The starting design is a 66-residue minibinder with two main helices, and its target is a bacterial serine acetyltransferase. At the outset it has no well-defined position on the target, so none of its residues can be assigned a reliable partner. All structures and outcomes described here are predictions from a structural model, plausible but untested by experiment.

Target: MIESREDLRRYLEADKQALGANTSHPLVRSKNSMVWLTDPIYRWERLLRRCEYWENCHASRLSFPIRLLLRRRFARQSARLGFSIPLNVFGPGLCILHYGSIVVSRHSRIGGGCTINSCVNIGAHKGGSPIIGERVYLGPGAKLFGAIEIADDVKVGANAVVCKSCEVPGSVLIGIPARPL

Starting design: MKNNFTKEEWKKIYKVLSSLDKGFNLTLEEYSKKEKKGGSIKEFIRASKILEAFDQALEELEKKFD

Structure prediction before any mutation:
Amino acid sequence: MIESREDLRRYLEADKQALGANTSHPLVRSKNSMVWLTDPIYRWERLLRRCEYWENCHASRLSFPIRLLLRRRFARQSARLGFSIPLNVFGPGLCILHYGSIVVSRHSRIGGGCTINSCVNIGAHKGGSPIIGERVYLGPGAKLFGAIEIADDVKVGANAVVCKSCEVPGSVLIGIPARPL
Amino acid sequence: MKNNFTKEEWKKIYKVLSSLDKGFNLTLEEYSKKEKKGGSIKEFIRASKILEAFDQALEELEKKFD
Repeated sequence: MIESREDLRRYLEADKQALGANTSHPLVRSKNSMVWLTDPIYRWERLLRRCEYWENCHASRLSFPIRLLLRRRFARQSARLGFSIPLNVFGPGLCILHYGSIVVSRHSRIGGGCTINSCVNIGAHKGGSPIIGERVYLGPGAKLFGAIEIADDVKVGANAVVCKSCEVPGSVLIGIPARPL
Repeated sequence: MKNNFTKEEWKKIYKVLSSLDKGFNLTLEEYSKKEKKGGSIKEFIRASKILEAFDQALEELEKKFD
């Protein structure tokens, strides 16, 4: 969670590095920084982190108009990209591979270094929302829901439906219902 | 000195950020219209610079709390 200006800088840099390492666009990492500023996913992730910083660190009556302005920008850009992603659910180094529908429960917690495809749902169910470890890969169309725990370095295959915990790091989960390989 | 702003300082900061946000949205609308007719890199660059100015204004404000 972003709890200081130092955290904000760390999250912004980690997100940038994650997106630069996993972009499908050739030579984007070696291009002018102006190209990065025009990437809609990169811009959205910067806005996500600034919203988190202001809400977590500067929530006061006097700052409310600015926080509302930031939240309205965030809502507009989220709708444009197809994202329903609350603040404070993703750790640093978030790699969103494509715009498109992504829906995440506000009580979910996802560790740093997450790579996430489109059409992913991380949902609440009776008993809570998923707690997901570090460096998890979420394949396109993956569904994770309920009070489940997902270990570090887990890879969730395309269209897998994960409704049970996976406590073994590095596991590959596939199928409906998802099972370890 | 404390990093607290007066009510009037908050109003001025809000006006600056709101103006930049409005400028960005207007430029984005112009880009969208021209993209349908083959796009325009000038509007794209201008929107990016307005967004950078907005981020820089936020960063300067944030420094006053730390």

Each step makes one substitution in the binder and compares the result with the reference, the best design so far.

## Step 1: F54I

If we introduce F54I, we see looser predicted binding. Isoleucine keeps this helix 2 position hydrophobic but gives up the aromatic ring. Neither version docks reliably, so no contact explains the loss, and F54 stays.

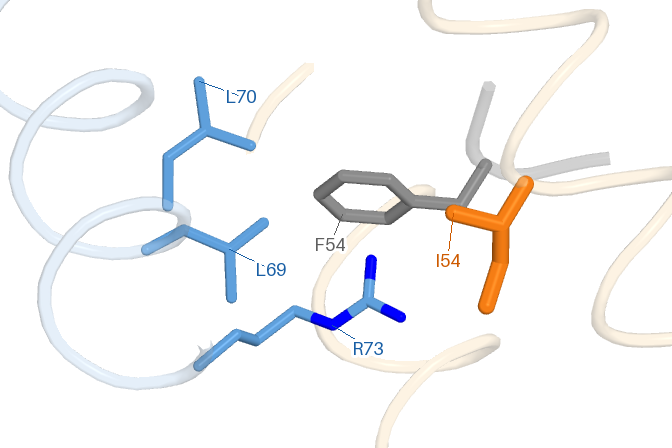
F54I near target L69, L70 and R73, with the old side chain gray, the new one orange and target residues blue. The close-ups each come from a single predicted structure, whose polar contacts are dashed; only those that persist from model to model count as bonds in the text.

## Step 2: F65T

What F65T does is leave predicted binding about where it was. The threonine, at the end of helix 2, rests against target H58 and forms a hydrogen bond with it. These contacts bring no clear advantage, and the substitution is not kept.

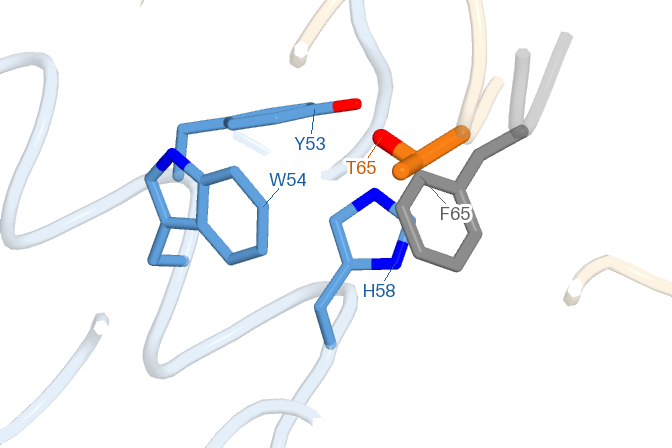
F65T near target Y53, W54 and H58.

## Step 3: E62L

For E62L, the prediction is weaker binding than the reference. A negative charge on helix 2 gives way to a hydrocarbon side chain, but the binder's placement remains too uncertain to show why this matters. E62 stays.

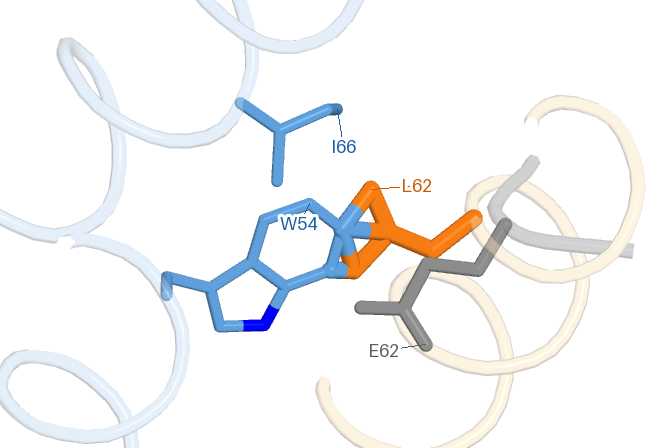
E62L with target W54 and I66, the old binder overlaid on the new pose.

## Step 4: E52P

The E52P variant is expected to bind more loosely than the reference and is discarded. There are no dependable contacts to compare. Proline lacks the backbone hydrogen-bond donor that helices use, so it may disturb helix 2.

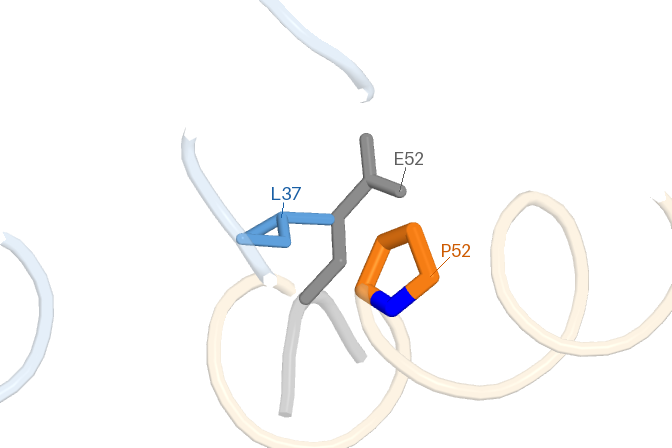
E52P beside target L37.

## Step 5: K63W

Binding to the target under K63W is predicted to be impaired. A bulky aromatic group replaces a flexible, positive side chain late in helix 2. Without a settled pose the cause is unclear, and lysine remains.

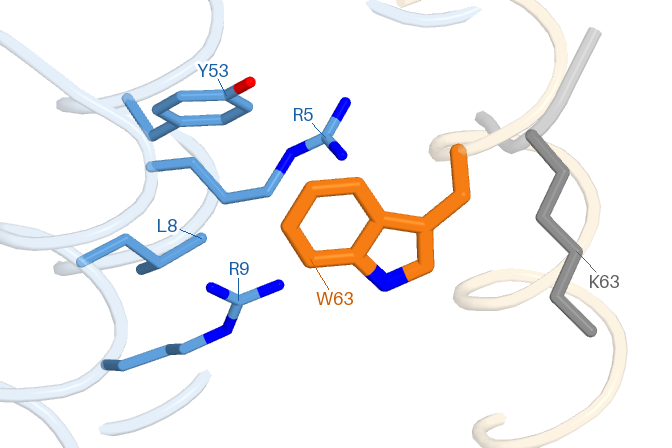
K63W with target R5, L8, R9 and Y53, the old binder overlaid on the new pose.

## Step 6: D55P

If we introduce D55P, modelled binding loosens, so D55 is retained. The substitution removes a charge and may kink the middle of helix 2. Either effect could contribute, but the docking is too uncertain to separate them.

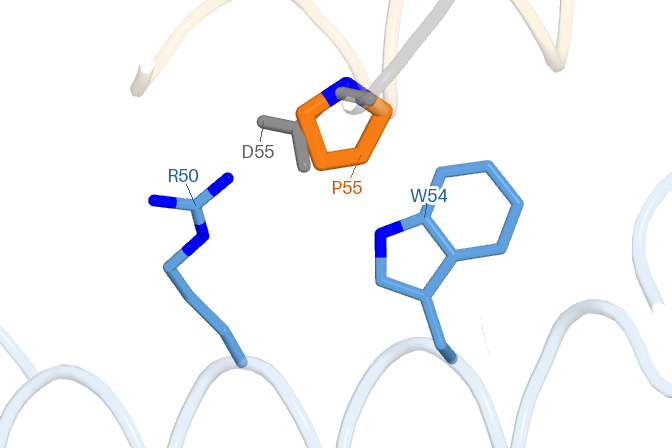
D55P with target R50 and W54, the old binder overlaid on the new pose.

## Step 7: Y14L

The effect of Y14L is to reduce predicted binding. Helix 1 loses an aromatic ring and its hydroxyl group, though neither version has reliable contacts that account for the result. The reference is unchanged.

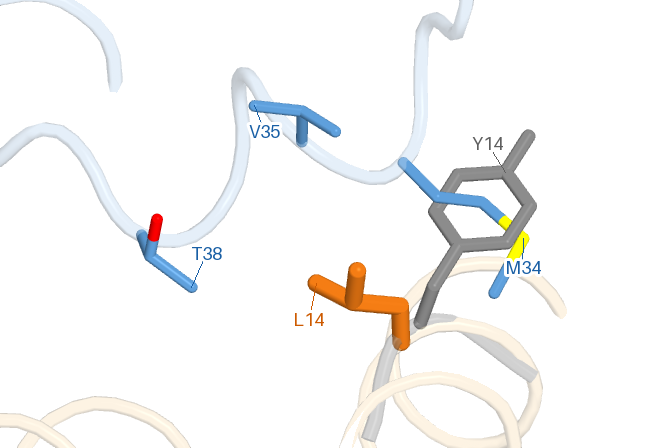
Y14L with target M34, V35 and T38, the old binder overlaid on the new pose.

## Step 8: Y14I

For Y14I, computed binding is about level with the reference. Isoleucine also lacks the ring and hydroxyl, so their loss alone seems insufficient to explain the leucine result. The pose is still unresolved, and Y14 stays.

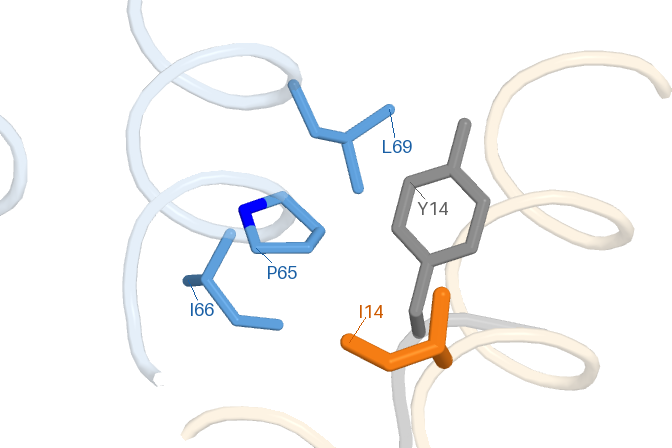
Y14I near target P65, I66 and L69.

## Step 9: K63R

The K63R variant is expected to bind less tightly than the reference and is set aside. Arginine preserves the positive charge that tryptophan removed, yet both fare worse than lysine. Charge alone is therefore an unlikely explanation, and no trustworthy contacts suggest another.

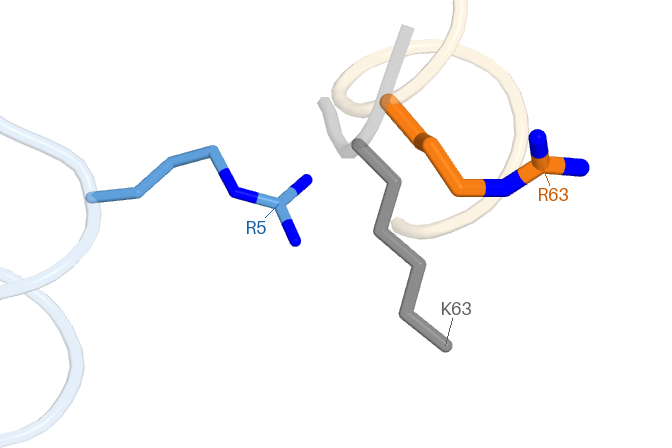
K63R beside target R5.

## Step 10: L58T

Binding under L58T is predicted to suffer, so leucine stays. Threonine is smaller, more polar and less inclined to form a helix. Any of these properties could matter in helix 2, but the binder has no clear pose in which to judge them.

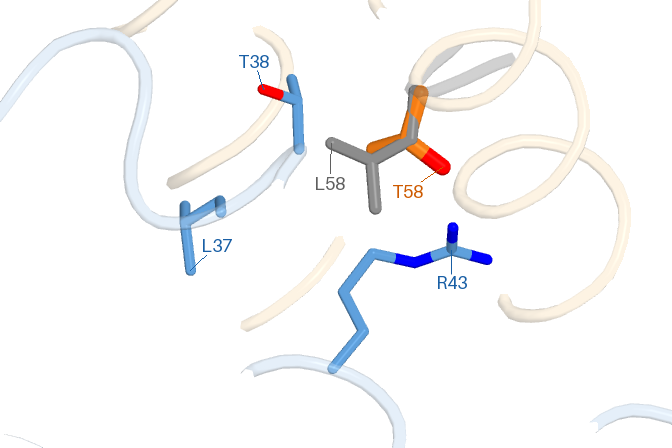
L58T with target L37, T38 and R43, the old binder overlaid on the new pose.

## Step 11: D66L

If we introduce D66L, we see weaker predicted binding. The binder's last residue, just beyond helix 2, changes from acidic to hydrophobic. Its partners cannot be identified in either version, and aspartate is kept.

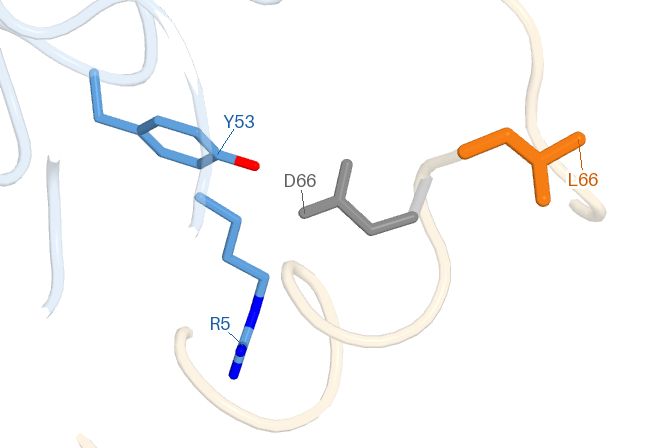
D66L near target R5 and Y53.

## Step 12: D21Q

What D21Q does is lower modelled binding. Glutamine keeps this helix 1 position polar but is longer and uncharged. The lost charge may matter, although the uncertain docking cannot confirm this. D21 remains.

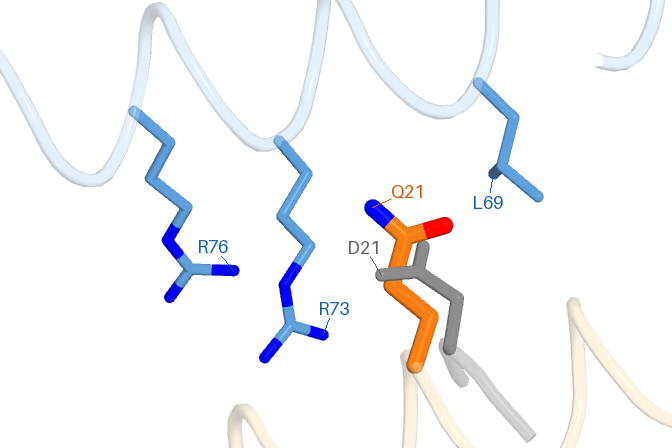
D21Q near target L69, R73 and R76.

## Step 13: E62V

For E62V, the prediction is weakened binding, and the reference stands. Valine and leucine both fall short of glutamate here, which suggests a preference for a charged or polar side chain. There is still no reliable pose to support that inference.

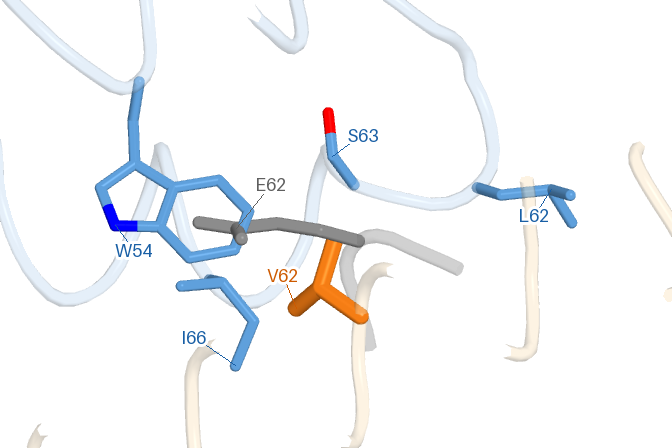
E62V with target W54, L62, S63 and I66, the old binder overlaid on the new pose.

## Step 14: L17D

The L17D variant is expected to bind on a par with the reference and is not adopted. Placing a charge at a hydrophobic position in helix 1 is a substantial chemical change, but a tie between two poorly placed binders says little about what an interface tolerates.

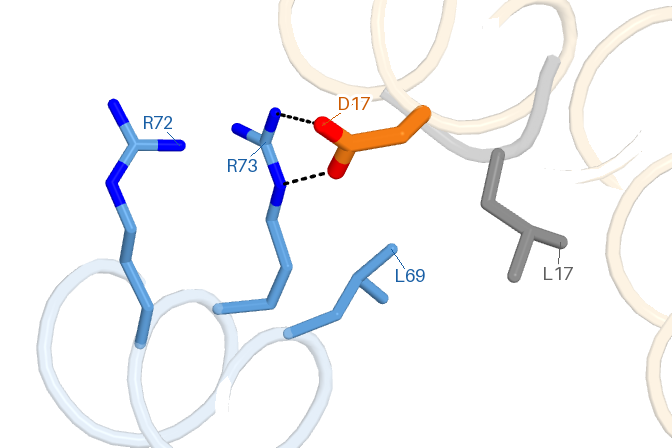
L17D with target L69, R72 and R73, the old binder overlaid on the new pose.

## Step 15: E59T

Predicted binding under E59T is roughly preserved. A short, neutral side chain replaces an acidic one on helix 2, and the binder's position stays undefined. The starting design remains the reference.

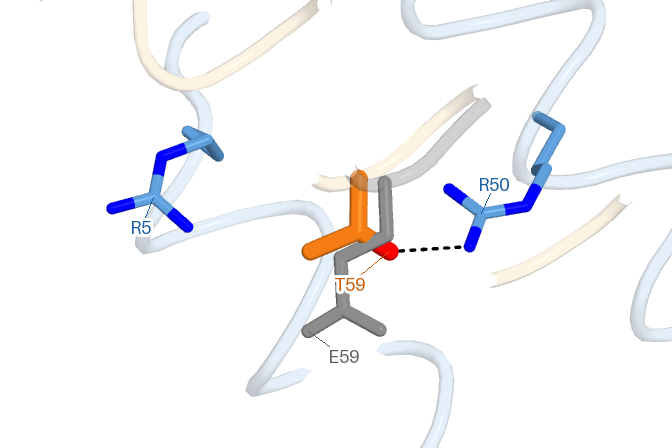
E59T near target R5 and R50.

## Step 16: L51W

If we introduce L51W, we see far tighter predicted binding. With leucine the binder has no settled position, whereas the tryptophan on helix 2 nestles against target R43, L47, R73 and Q77.

The broad indole ring suits such a site, since it can cover both a leucine and the hydrocarbon stems of arginine and glutamine side chains. It probably anchors the binder by spanning a surface that leucine is too small to fill. L51W is carried forward as the new reference.

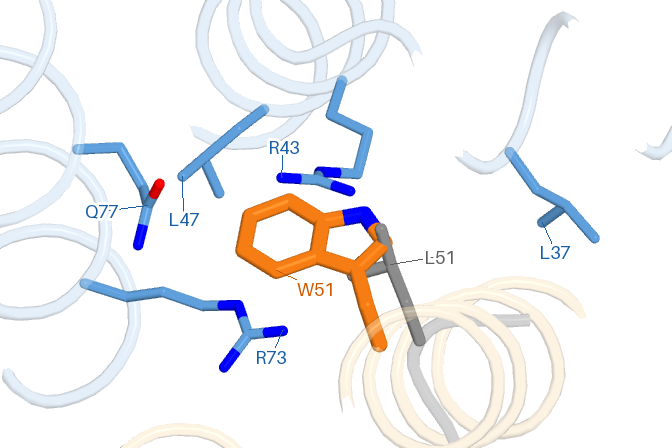
L51W among target L37, R43, L47, R73 and Q77.

## Step 17: L58I

What L58I does, with L51W in place, is improve predicted binding. Isoleucine touches the same target residues as leucine: R50, W54 and L70. Earlier in helix 2, binder S48 gains a contact with target L37.

The two side chains are equal in size but branch at different carbons, so the gain may reflect a better fit that adjusts how the helix lies. Threonine branches as isoleucine does but fares worse than leucine in step 10. This suggests that hydrophobic bulk also matters, although that variant lacks W51. L58I is kept.

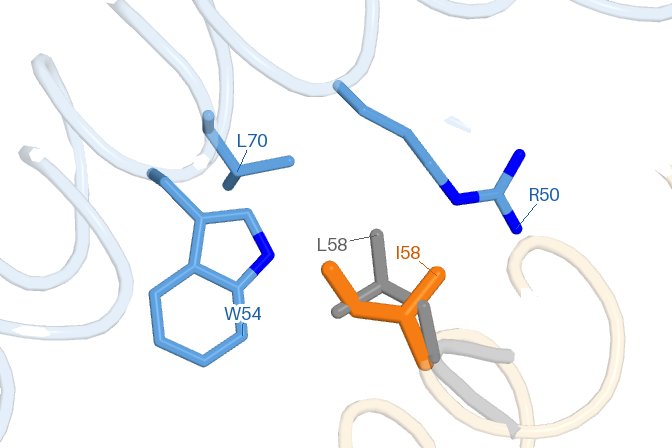
L58I against target R50, W54 and L70.

## The resulting design

The best design overall is L51W/L58I. It is predicted to bind far better than the starting design, with a confidently modelled interface.

Final design: MKNNFTKEEWKKIYKVLSSLDKGFNLTLEEYSKKEKKGGSIKEFIRASKIWEAFDQAIEELEKKFD

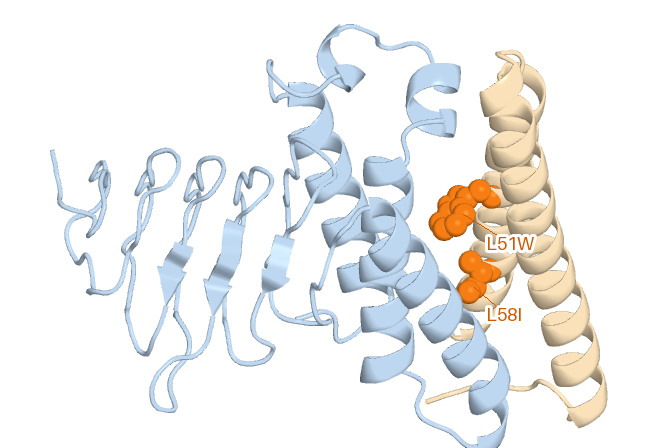
The whole final complex, with the target pale blue, the binder pale orange and the substituted side chains W51 and I58 as orange spheres.

The predictions favor a hydrophobic stripe along binder helix 2, laid against the target's helices. The strongest evidence is for tryptophan at position 51, followed by isoleucine at 58. Between them, binder F54 meets target L69, L70 and R73, while binder L61 and F65 extend the stripe over target W54. Helix 1 supplies further aromatic and aliphatic side chains, with binder W10, I13, Y14 and L17 gathered around target I66.

Around this core, the model favors acidic residues facing the target's arginines. Binder D21, D55, E62 and D66 form salt bridges with target R73, R46, R50 and R5, respectively, and E62 also hydrogen-bonds to target W54. Every substitution tried at these four positions weakens predicted binding. That agrees with the final pose, although the comparisons come from a binder that is not yet reliably docked.

The predictions argue against removing those charges, putting proline at binder position 52 or 55, or introducing F54I, L58T, Y14L, K63W or K63R. They favor an unbroken helix 2 carrying a large aromatic anchor at 51 and a well-fitted hydrophobic side chain at 58, bordered by acidic residues.